Mutations of a nanobody against a cupin domain-containing protein from Fodinicola feengrottensis

The starting design is a nanobody (VHH) modelled against a largely hydrophobic patch of strands and loops on a cupin domain-containing protein from Fodinicola feengrottensis. All structures and binding effects are computational predictions, not experimental measurements.

Target sequence: MRFLDLPAAQGRQVDRFDSVGVTALGLVRTTYSVTTLRVQAGGLIGRHAATQPQLLVIIAGRGWTSGDDGARVAIEAGQAVFFEAGEEHETGSDTGLTALALESDDLPVRDL

Starting binder sequence: EVQLVESGGGLVQAGGSLRLSCVASGITDKLIAMAWYRQPPGNERDWVATIVLELAFYADSVKGRFTVSRDNAKNTLYLQMNSLEPEDTATYYCWDFLRIIWGQGTLVTVSS

Predicted structure:
Amino acid sequence: MRFLDLPAAQGRQVDRFDSVGVTALGLVRTTYSVTTLRVQAGGLIGRHAATQPQLLVIIAGRGWTSGDDGARVAIEAGQAVFFEAGEEHETGSDTGLTALALESDDLPVRDL
Amino acid sequence: EVQLVESGGGLVQAGGSLRLSCVASGITDKLIAMAWYRQPPGNERDWVATIVLELAFYADSVKGRFTVSRDNAKNTLYLQMNSLEPEDTATYYCWDFLRIIWGQGTLVTVSS
Repeated sequence: MRFLDLPAAQGRQVDRFDSVGVTALGLVRTTYSVTTLRVQAGGLIGRHAATQPQLLVIIAGRGWTSGDDGARVAIEAGQAVFFEAGEEHETGSDTGLTALALESDDLPVRDL
Repeated sequence: EVQLVESGGGLVQAGGSLRLSCVASGITDKLIAMAWYRQPPGNERDWVATIVLELAFYADSVKGRFTVSRDNAKNTLYLQMNSLEPEDTATYYCWDFLRIIWGQGTLVTVSS
């Protein structure tokens, strides 16, 4: 993941990880990295490993996500998914979604 | 062990205001990613608002009327509810996305 300081929250096309139809809207740099991702209809955030613990929060629309086993799980606004550092994941939407990706080594790791 | 306790519910006339609180105990770190949900009588639990760090997001039905905030010094999440309508009658729950834990709920009744 690469952090960018964006003074006016201009959208940037995301083409990393074979992503399709994804625009990054705004980057907040703190002890946490927070990125707003807009996935257009039919779009895909391509499969990759999380470099840090990541919480993906859906704030509009619906879609699916998958982890290491590749099984797709439906997600919609109001839900979130947690990925461990090193966990491969992929997120997409047939109809579009907007998500907030929160990343930090400081995120609490869920203990079992 | 983390526990979430909601308070501030009650009976209010339409057009009135209430502020709900959700106090987190057993936490040694900050409240990072939290949400409010509500369950109207006899219905499913609906998403109301989400706060991640300083970023707040709202369901369409409450935009402009409700405000989510938090006070990290008190480990407390708030929901300020203005211009209340009878359709806002529900049990309100707070949710911690990272700890995967619900509060017990606080009942809000809005009379016409």

Residues are numbered sequentially along each chain, not by an antibody scheme. In the binder's CDR2 loop, Val52, Leu55 and Phe57 gather around target Leu100, with Val52 also reaching target Leu102 and Phe57 reaching target Ile59. Binder Ile32 (CDR1) and Leu53 (CDR2) lie against target Tyr32. In CDR3, Phe97 meets target Leu55 and Ala80, while Leu98 meets target Leu55, Phe82, Leu107 and Pro108. From the framework, Trp47 rests on target Ala77 and Gly78, and Tyr37 hydrogen-bonds to the backbone of that glycine.

Step 1. Carrying Phe57Leu in CDR2, the modelled complex appears less stable than that of the starting design. The phenylalanine ring lies across target Ile59 and Leu100, but the leucine variant cannot be placed reliably, so its contacts offer no explanation. The starting design remains the current lead.

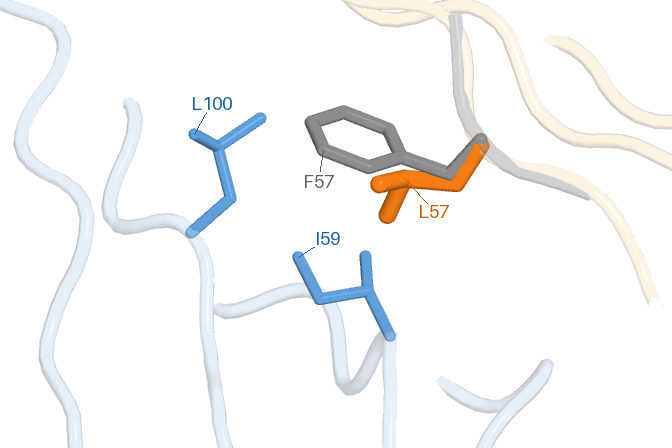
Phe57Leu laid onto the earlier design's pose, with the old side chain in gray, the new one in orange, and target Ile59 and Leu100 in blue. Only one of the repeated predictions is pictured each time, with dashes for its possible hydrogen bonds; the discussion ignores those that don't recur across predictions.

Step 2. In essence, Leu55Met in CDR2 moves predicted binding neither up nor down. The leucine touches target Leu100, whereas the more flexible methionine touches target Val34. One hydrophobic contact seems to substitute for another, and the mutation is not kept.

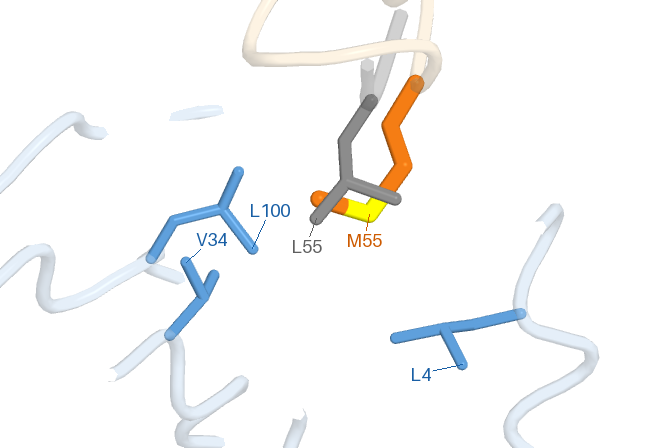
Binder mutation Leu55Met with target Leu4, Val34 and Leu100.

Step 3. The binder with Phe57Gly in CDR2 and Ile100Arg in CDR3 is predicted to outbind the current lead. Gly57 gives up the ring's packing and only grazes target Ile59, but binder Trp47 and Thr50 now settle against that residue, and binder Val52 gains target Val34. Where binder Ile100 only brushes target Arg110, the longer arginine lies against target Leu112. Closer seating of neighbouring residues or the arginine's reach could be responsible, and this step does not separate them. Both mutations are carried forward.

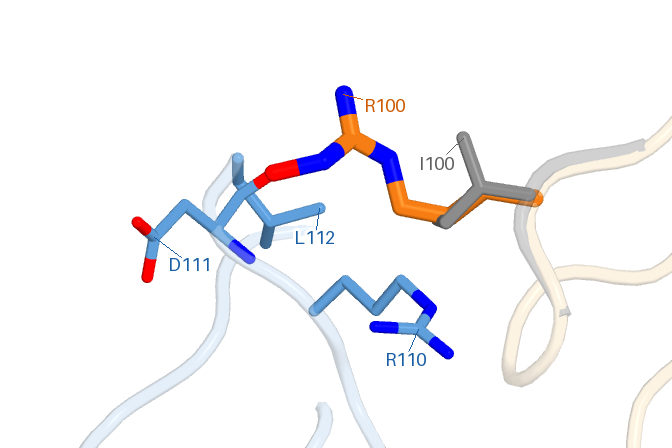
Ile100Arg, with the old binder laid onto the new pose, beside target Arg110, Asp111 and Leu112.

Step 4. Grafting Arg100Lys onto the current lead leaves its computed grip on the target essentially unchanged. Lysine rests on target Leu112 as arginine does, suggesting that either long, positively charged side chain serves at this CDR3 position. Arg100 stays.

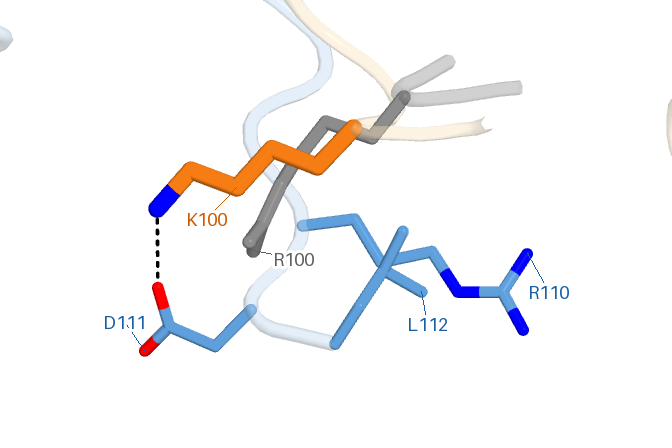
Arg100Lys with target Arg110, Asp111 and Leu112.

Step 5. Given Phe97Tyr in CDR3, predicted binding to the target rises. The ring keeps its place against target Leu55, Val57 and Ala80, and the residue gains a hydrogen bond to the backbone of target Gly78. The added hydroxyl probably supplies a polar anchor at no cost in hydrophobic packing. Tyr97 joins the current lead.

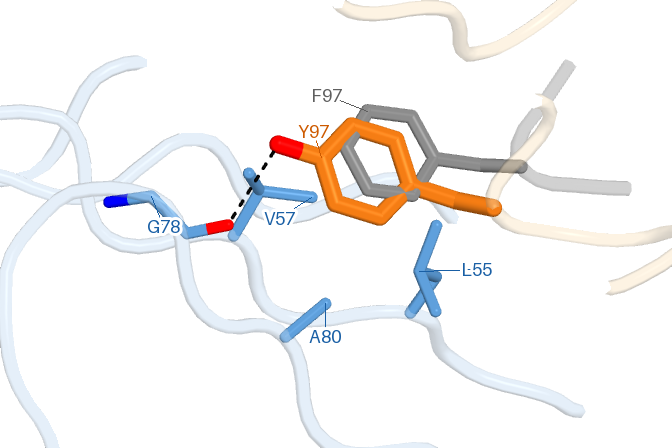
Phe97Tyr with target Leu55, Val57, Gly78 and Ala80.

Step 6. Carrying Asp29Lys in CDR1, the modelled complex appears more stable than that of the current lead. Aspartate makes only marginal contact with target Pro108. Lysine packs against that proline and forms a salt bridge with target Asp106, while binder Arg99 also comes to rest on the proline. A long, positive side chain plausibly suits this acidic loop better than a short, negative one. Lys29 is retained.

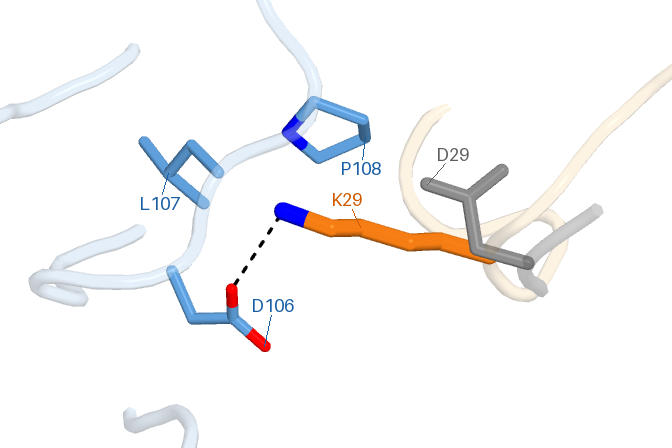
Asp29Lys with target Asp106, Leu107 and Pro108.

Step 7. Val52Trp in CDR2 pushes predicted binding sharply downward. Valine nestles among target Val34, Leu100 and Leu102, whereas no dependable placement emerges for the tryptophan variant. The indole may simply be too large for this space against the strands. Val52 stays.

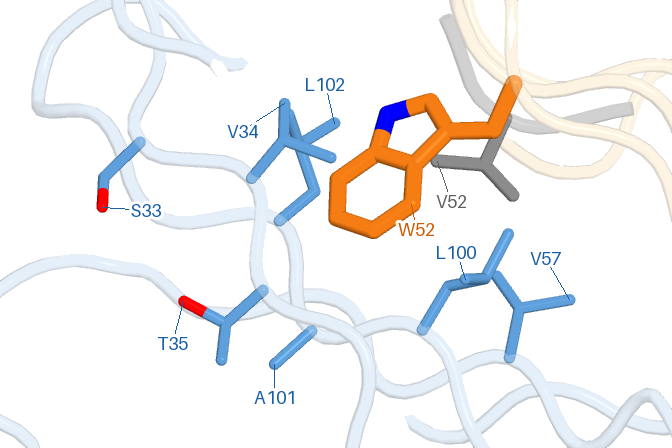
Val52Trp with target residues including Val34, Val57, Leu100 and Leu102.

Step 8. The binder with Leu98Gln and Arg100Lys, both in CDR3, is predicted to underperform the current lead by a wide margin. Leu98 contacts target Leu55, Leu107 and Pro108; glutamine keeps only Leu107 and adds a backbone-to-backbone hydrogen bond with target Arg110. Binder Arg100 has no persistent contact in the current lead, while lysine bonds to the backbone of target Arg110 and touches Leu112. Binder Lys29 and Arg99 both lose target Pro108. Because Arg100Lys alone is neutral in step 4, the loss of hydrophobic packing at position 98 is the likelier cause. Neither mutation is kept.

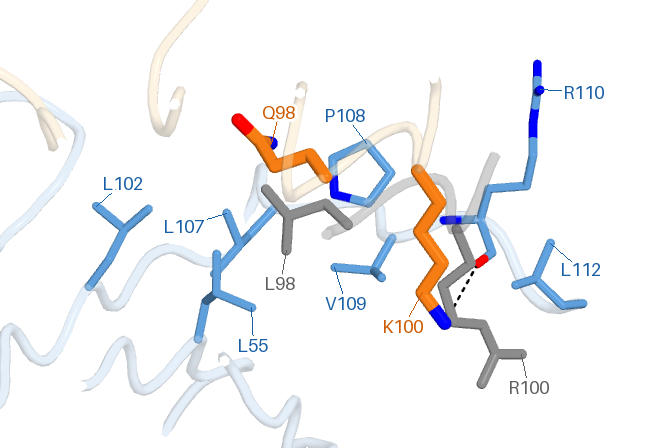
Leu98Gln and Arg100Lys with target residues including Leu55, Leu107, Pro108, Arg110 and Leu112.

Step 9. Grafting Tyr97Gln onto the current lead greatly loosens its predicted grip. Tyrosine covers target Leu55, Val57, Gly78 and Ala80, whereas glutamine only skims this patch and lacks the hydrogen bond to Gly78. Binder Lys29 loses target Asp106 and Pro108, and binder Thr50 shifts from target Ile59 to Val57. A polar group apparently helps here only with a ring to fill the hydrophobic surface. Tyr97 stays.

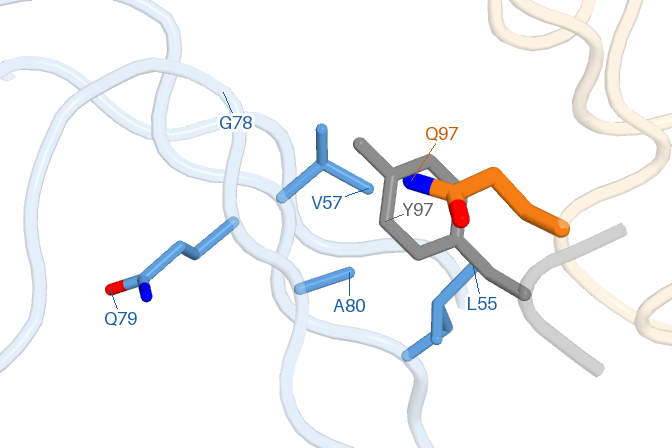
Tyr97Gln with target Leu55, Val57, Gly78, Gln79 and Ala80.

Step 10. Given Glu54Ser and Gly57Phe in CDR2, predicted binding stays about level. Neither residue at position 54 holds a lasting target contact. The restored Phe57 again covers target Ile59 and Leu100, and binder Leu98 and Arg99 gain target Phe82 and Val109, respectively. In exchange, binder Lys29 loses target Pro108, binder Ile32 loses target Leu102, and binder Thr50 loses target Ile59. The gains and losses seem to cancel, and the current lead is unchanged.

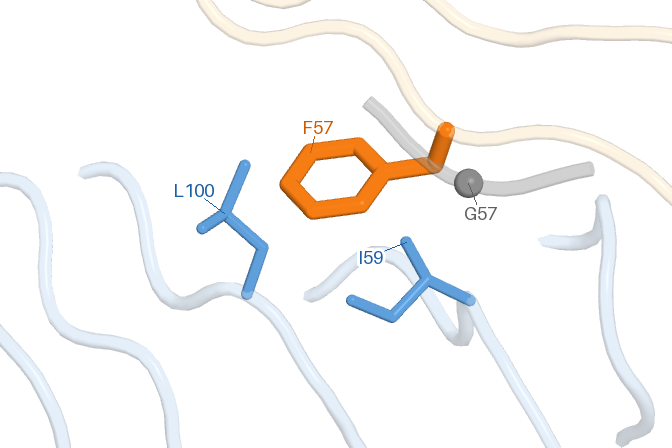
Gly57Phe with target Ile59 and Leu100.

Step 11. Carrying Lys29Asp and Arg100Ile, which restore the starting residues in CDR1 and CDR3, the modelled complex appears far less stable than that of the current lead. Asp29 forfeits the salt bridge to target Asp106 and the packing on Pro108, and only grazes target Tyr32. Binder Arg99 also leaves the proline, and binder Leu53 trades target Leu102 for Val28. Binder position 100 has no persistent contact in either form. Together with step 6, this points to the charge reversal at position 29, although Arg100Ile may contribute. Neither mutation is kept.

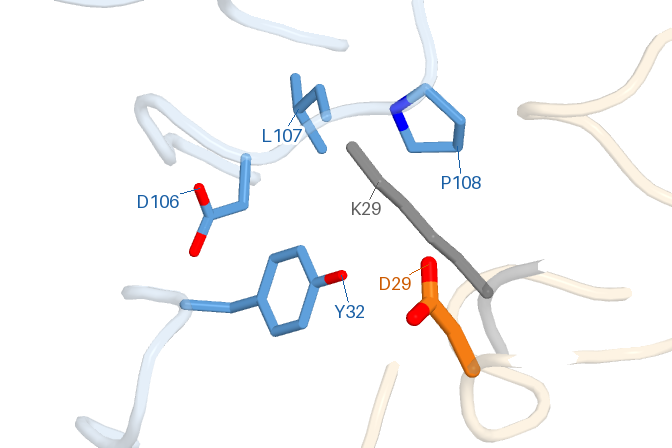
Lys29Asp with target Tyr32, Asp106, Leu107 and Pro108.

Step 12. Gly57Ile in CDR2 drives computed binding steeply downward. Isoleucine packs against target Ile59, which glycine hardly reaches, but binder Thr50 loses that same partner. Binder Ile32 also leaves target Leu102, and the salt bridge from binder Lys29 breaks. Size alone is an unlikely cause, since phenylalanine is tolerated in step 10. Taken with step 1, the result suggests that branched aliphatic side chains fit poorly here. Gly57 stays.

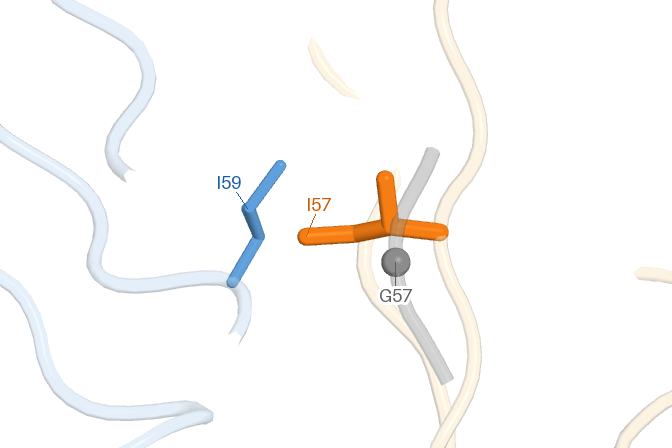
Gly57Ile with target Ile59.

Step 13. The binder with Leu53Arg in CDR2 is predicted to fall far short of the current lead. Leucine lies against target Tyr32, Val34 and Leu102. Arginine hydrogen-bonds to the Tyr32 backbone but keeps only the packing on Val34. Binder Lys29 loses target Asp106 and Pro108, and binder Arg99 also loses the proline. Placing a charge at this hydrophobic site may disturb the seating of the other loops. Leu53 stays.

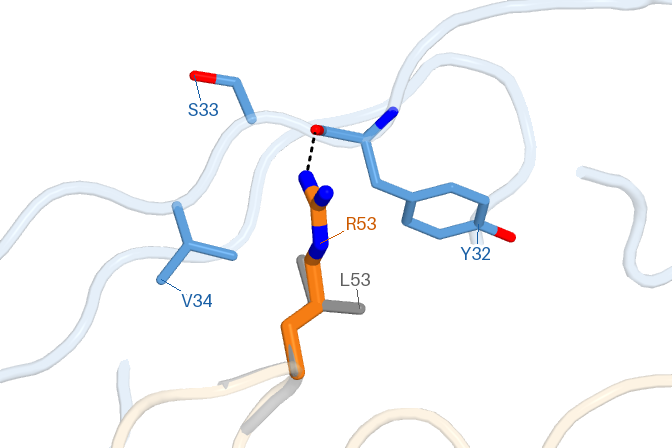
Leu53Arg, with the old binder laid onto the new pose, beside target Tyr32, Ser33 and Val34.

Step 14. Introducing Glu54Leu into CDR2 of the current lead loosens its modelled grip on the target. Neither glutamate nor leucine engages the target consistently, so the contacts do not account for the decline. Glu54 stays.

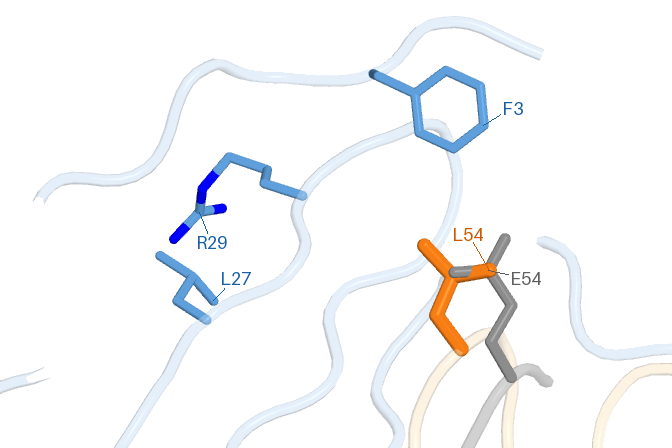
Glu54Leu with target Phe3, Leu27 and Arg29.

Step 15. Given Leu53Phe in CDR2, predicted binding drops. The ring preserves leucine's contacts with target Tyr32, Val34 and Leu102 and adds target Arg29. However, binder Leu55 loses target Val34, and binder Lys29 loses target Asp106 and Pro108. The bulkier residue seems to gain local packing at the expense of the wider interface, and it is not kept.

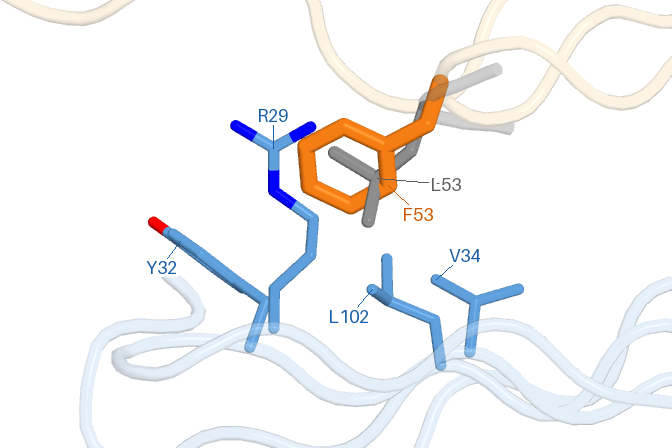
Leu53Phe with target Arg29, Tyr32, Val34 and Leu102.

Step 16. Carrying Ala33Pro in CDR1 and Leu53Tyr in CDR2, the modelled complex appears much less stable than that of the current lead. Proline presses on target Leu55 and Leu102, which alanine only brushes. Tyrosine keeps target Val34 but leaves Tyr32 and Leu102 for Val28 and Thr30, hydrogen-bonding to the threonine. Binder Leu55 gains target Leu6, while binder Lys29 loses target Asp106 and Pro108, and binder Ile32 loses target Leu102. An aromatic residue at position 53 may again shift the binder, though proline could also constrain CDR1. Neither mutation is kept.

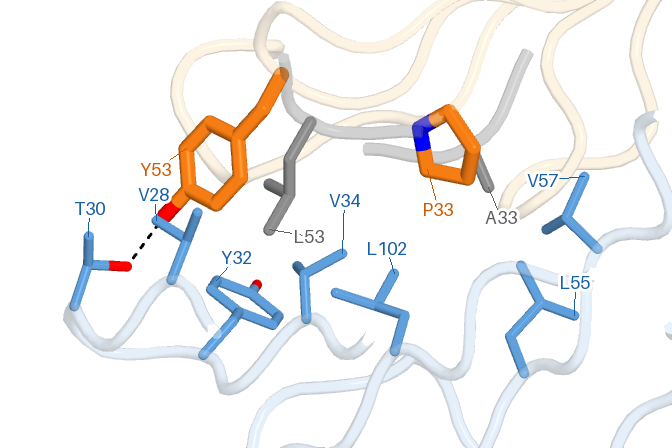
Ala33Pro and Leu53Tyr with target residues including Val28, Thr30, Tyr32, Val34, Leu55 and Leu102.

The best design overall is the lead from step 6, which carries Asp29Lys, Phe57Gly, Phe97Tyr and Ile100Arg. It is predicted to bind far better than the starting design, and its interface is modelled with confidence.

Final binder sequence: EVQLVESGGGLVQAGGSLRLSCVASGITKKLIAMAWYRQPPGNERDWVATIVLELAGYADSVKGRFTVSRDNAKNTLYLQMNSLEPEDTATYYCWDYLRRIWGQGTLVTVSS

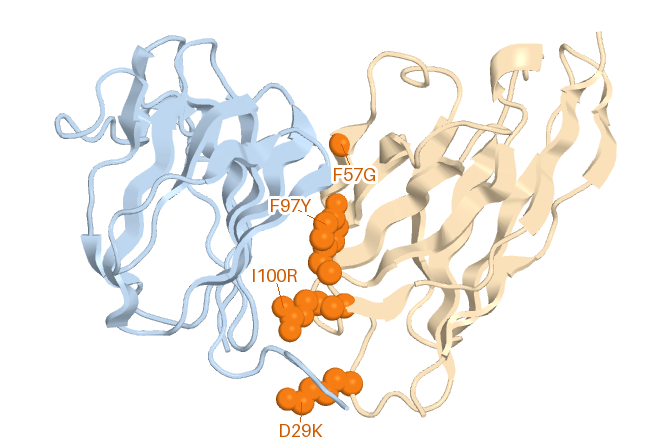
The whole final complex, with the target in pale blue, the binder in pale orange, and the side chains that differ from the start as orange spheres.

Against this target, the predictions favor closely fitted hydrophobic packing supported by well-placed polar contacts. Binder position 97 is best served by tyrosine, which covers target Leu55, Val57 and Ala80 and, like binder Tyr37, bonds to the backbone of target Gly78. Binder position 29 favors a lysine able to reach target Asp106. Aliphatic residues of moderate size suit the rest of the core: binder Val52 and Leu53 over target Val34 and Leu102, and binder Leu98 against target Leu55, Leu107 and Pro108. At binder position 57, glycine leaves target Ile59 to binder Trp47 and Thr50, although phenylalanine also appears acceptable. Binder position 55 accepts leucine or methionine, and position 100 arginine or lysine.

On the binder, the predictions disfavor tryptophan at 52, arginine or aromatic residues at 53, leucine at 54, branched aliphatic residues at 57, aspartate at 29, and glutamine at 97 and probably at 98. More generally, they disfavor new local contacts that come at the cost of the salt bridge to target Asp106.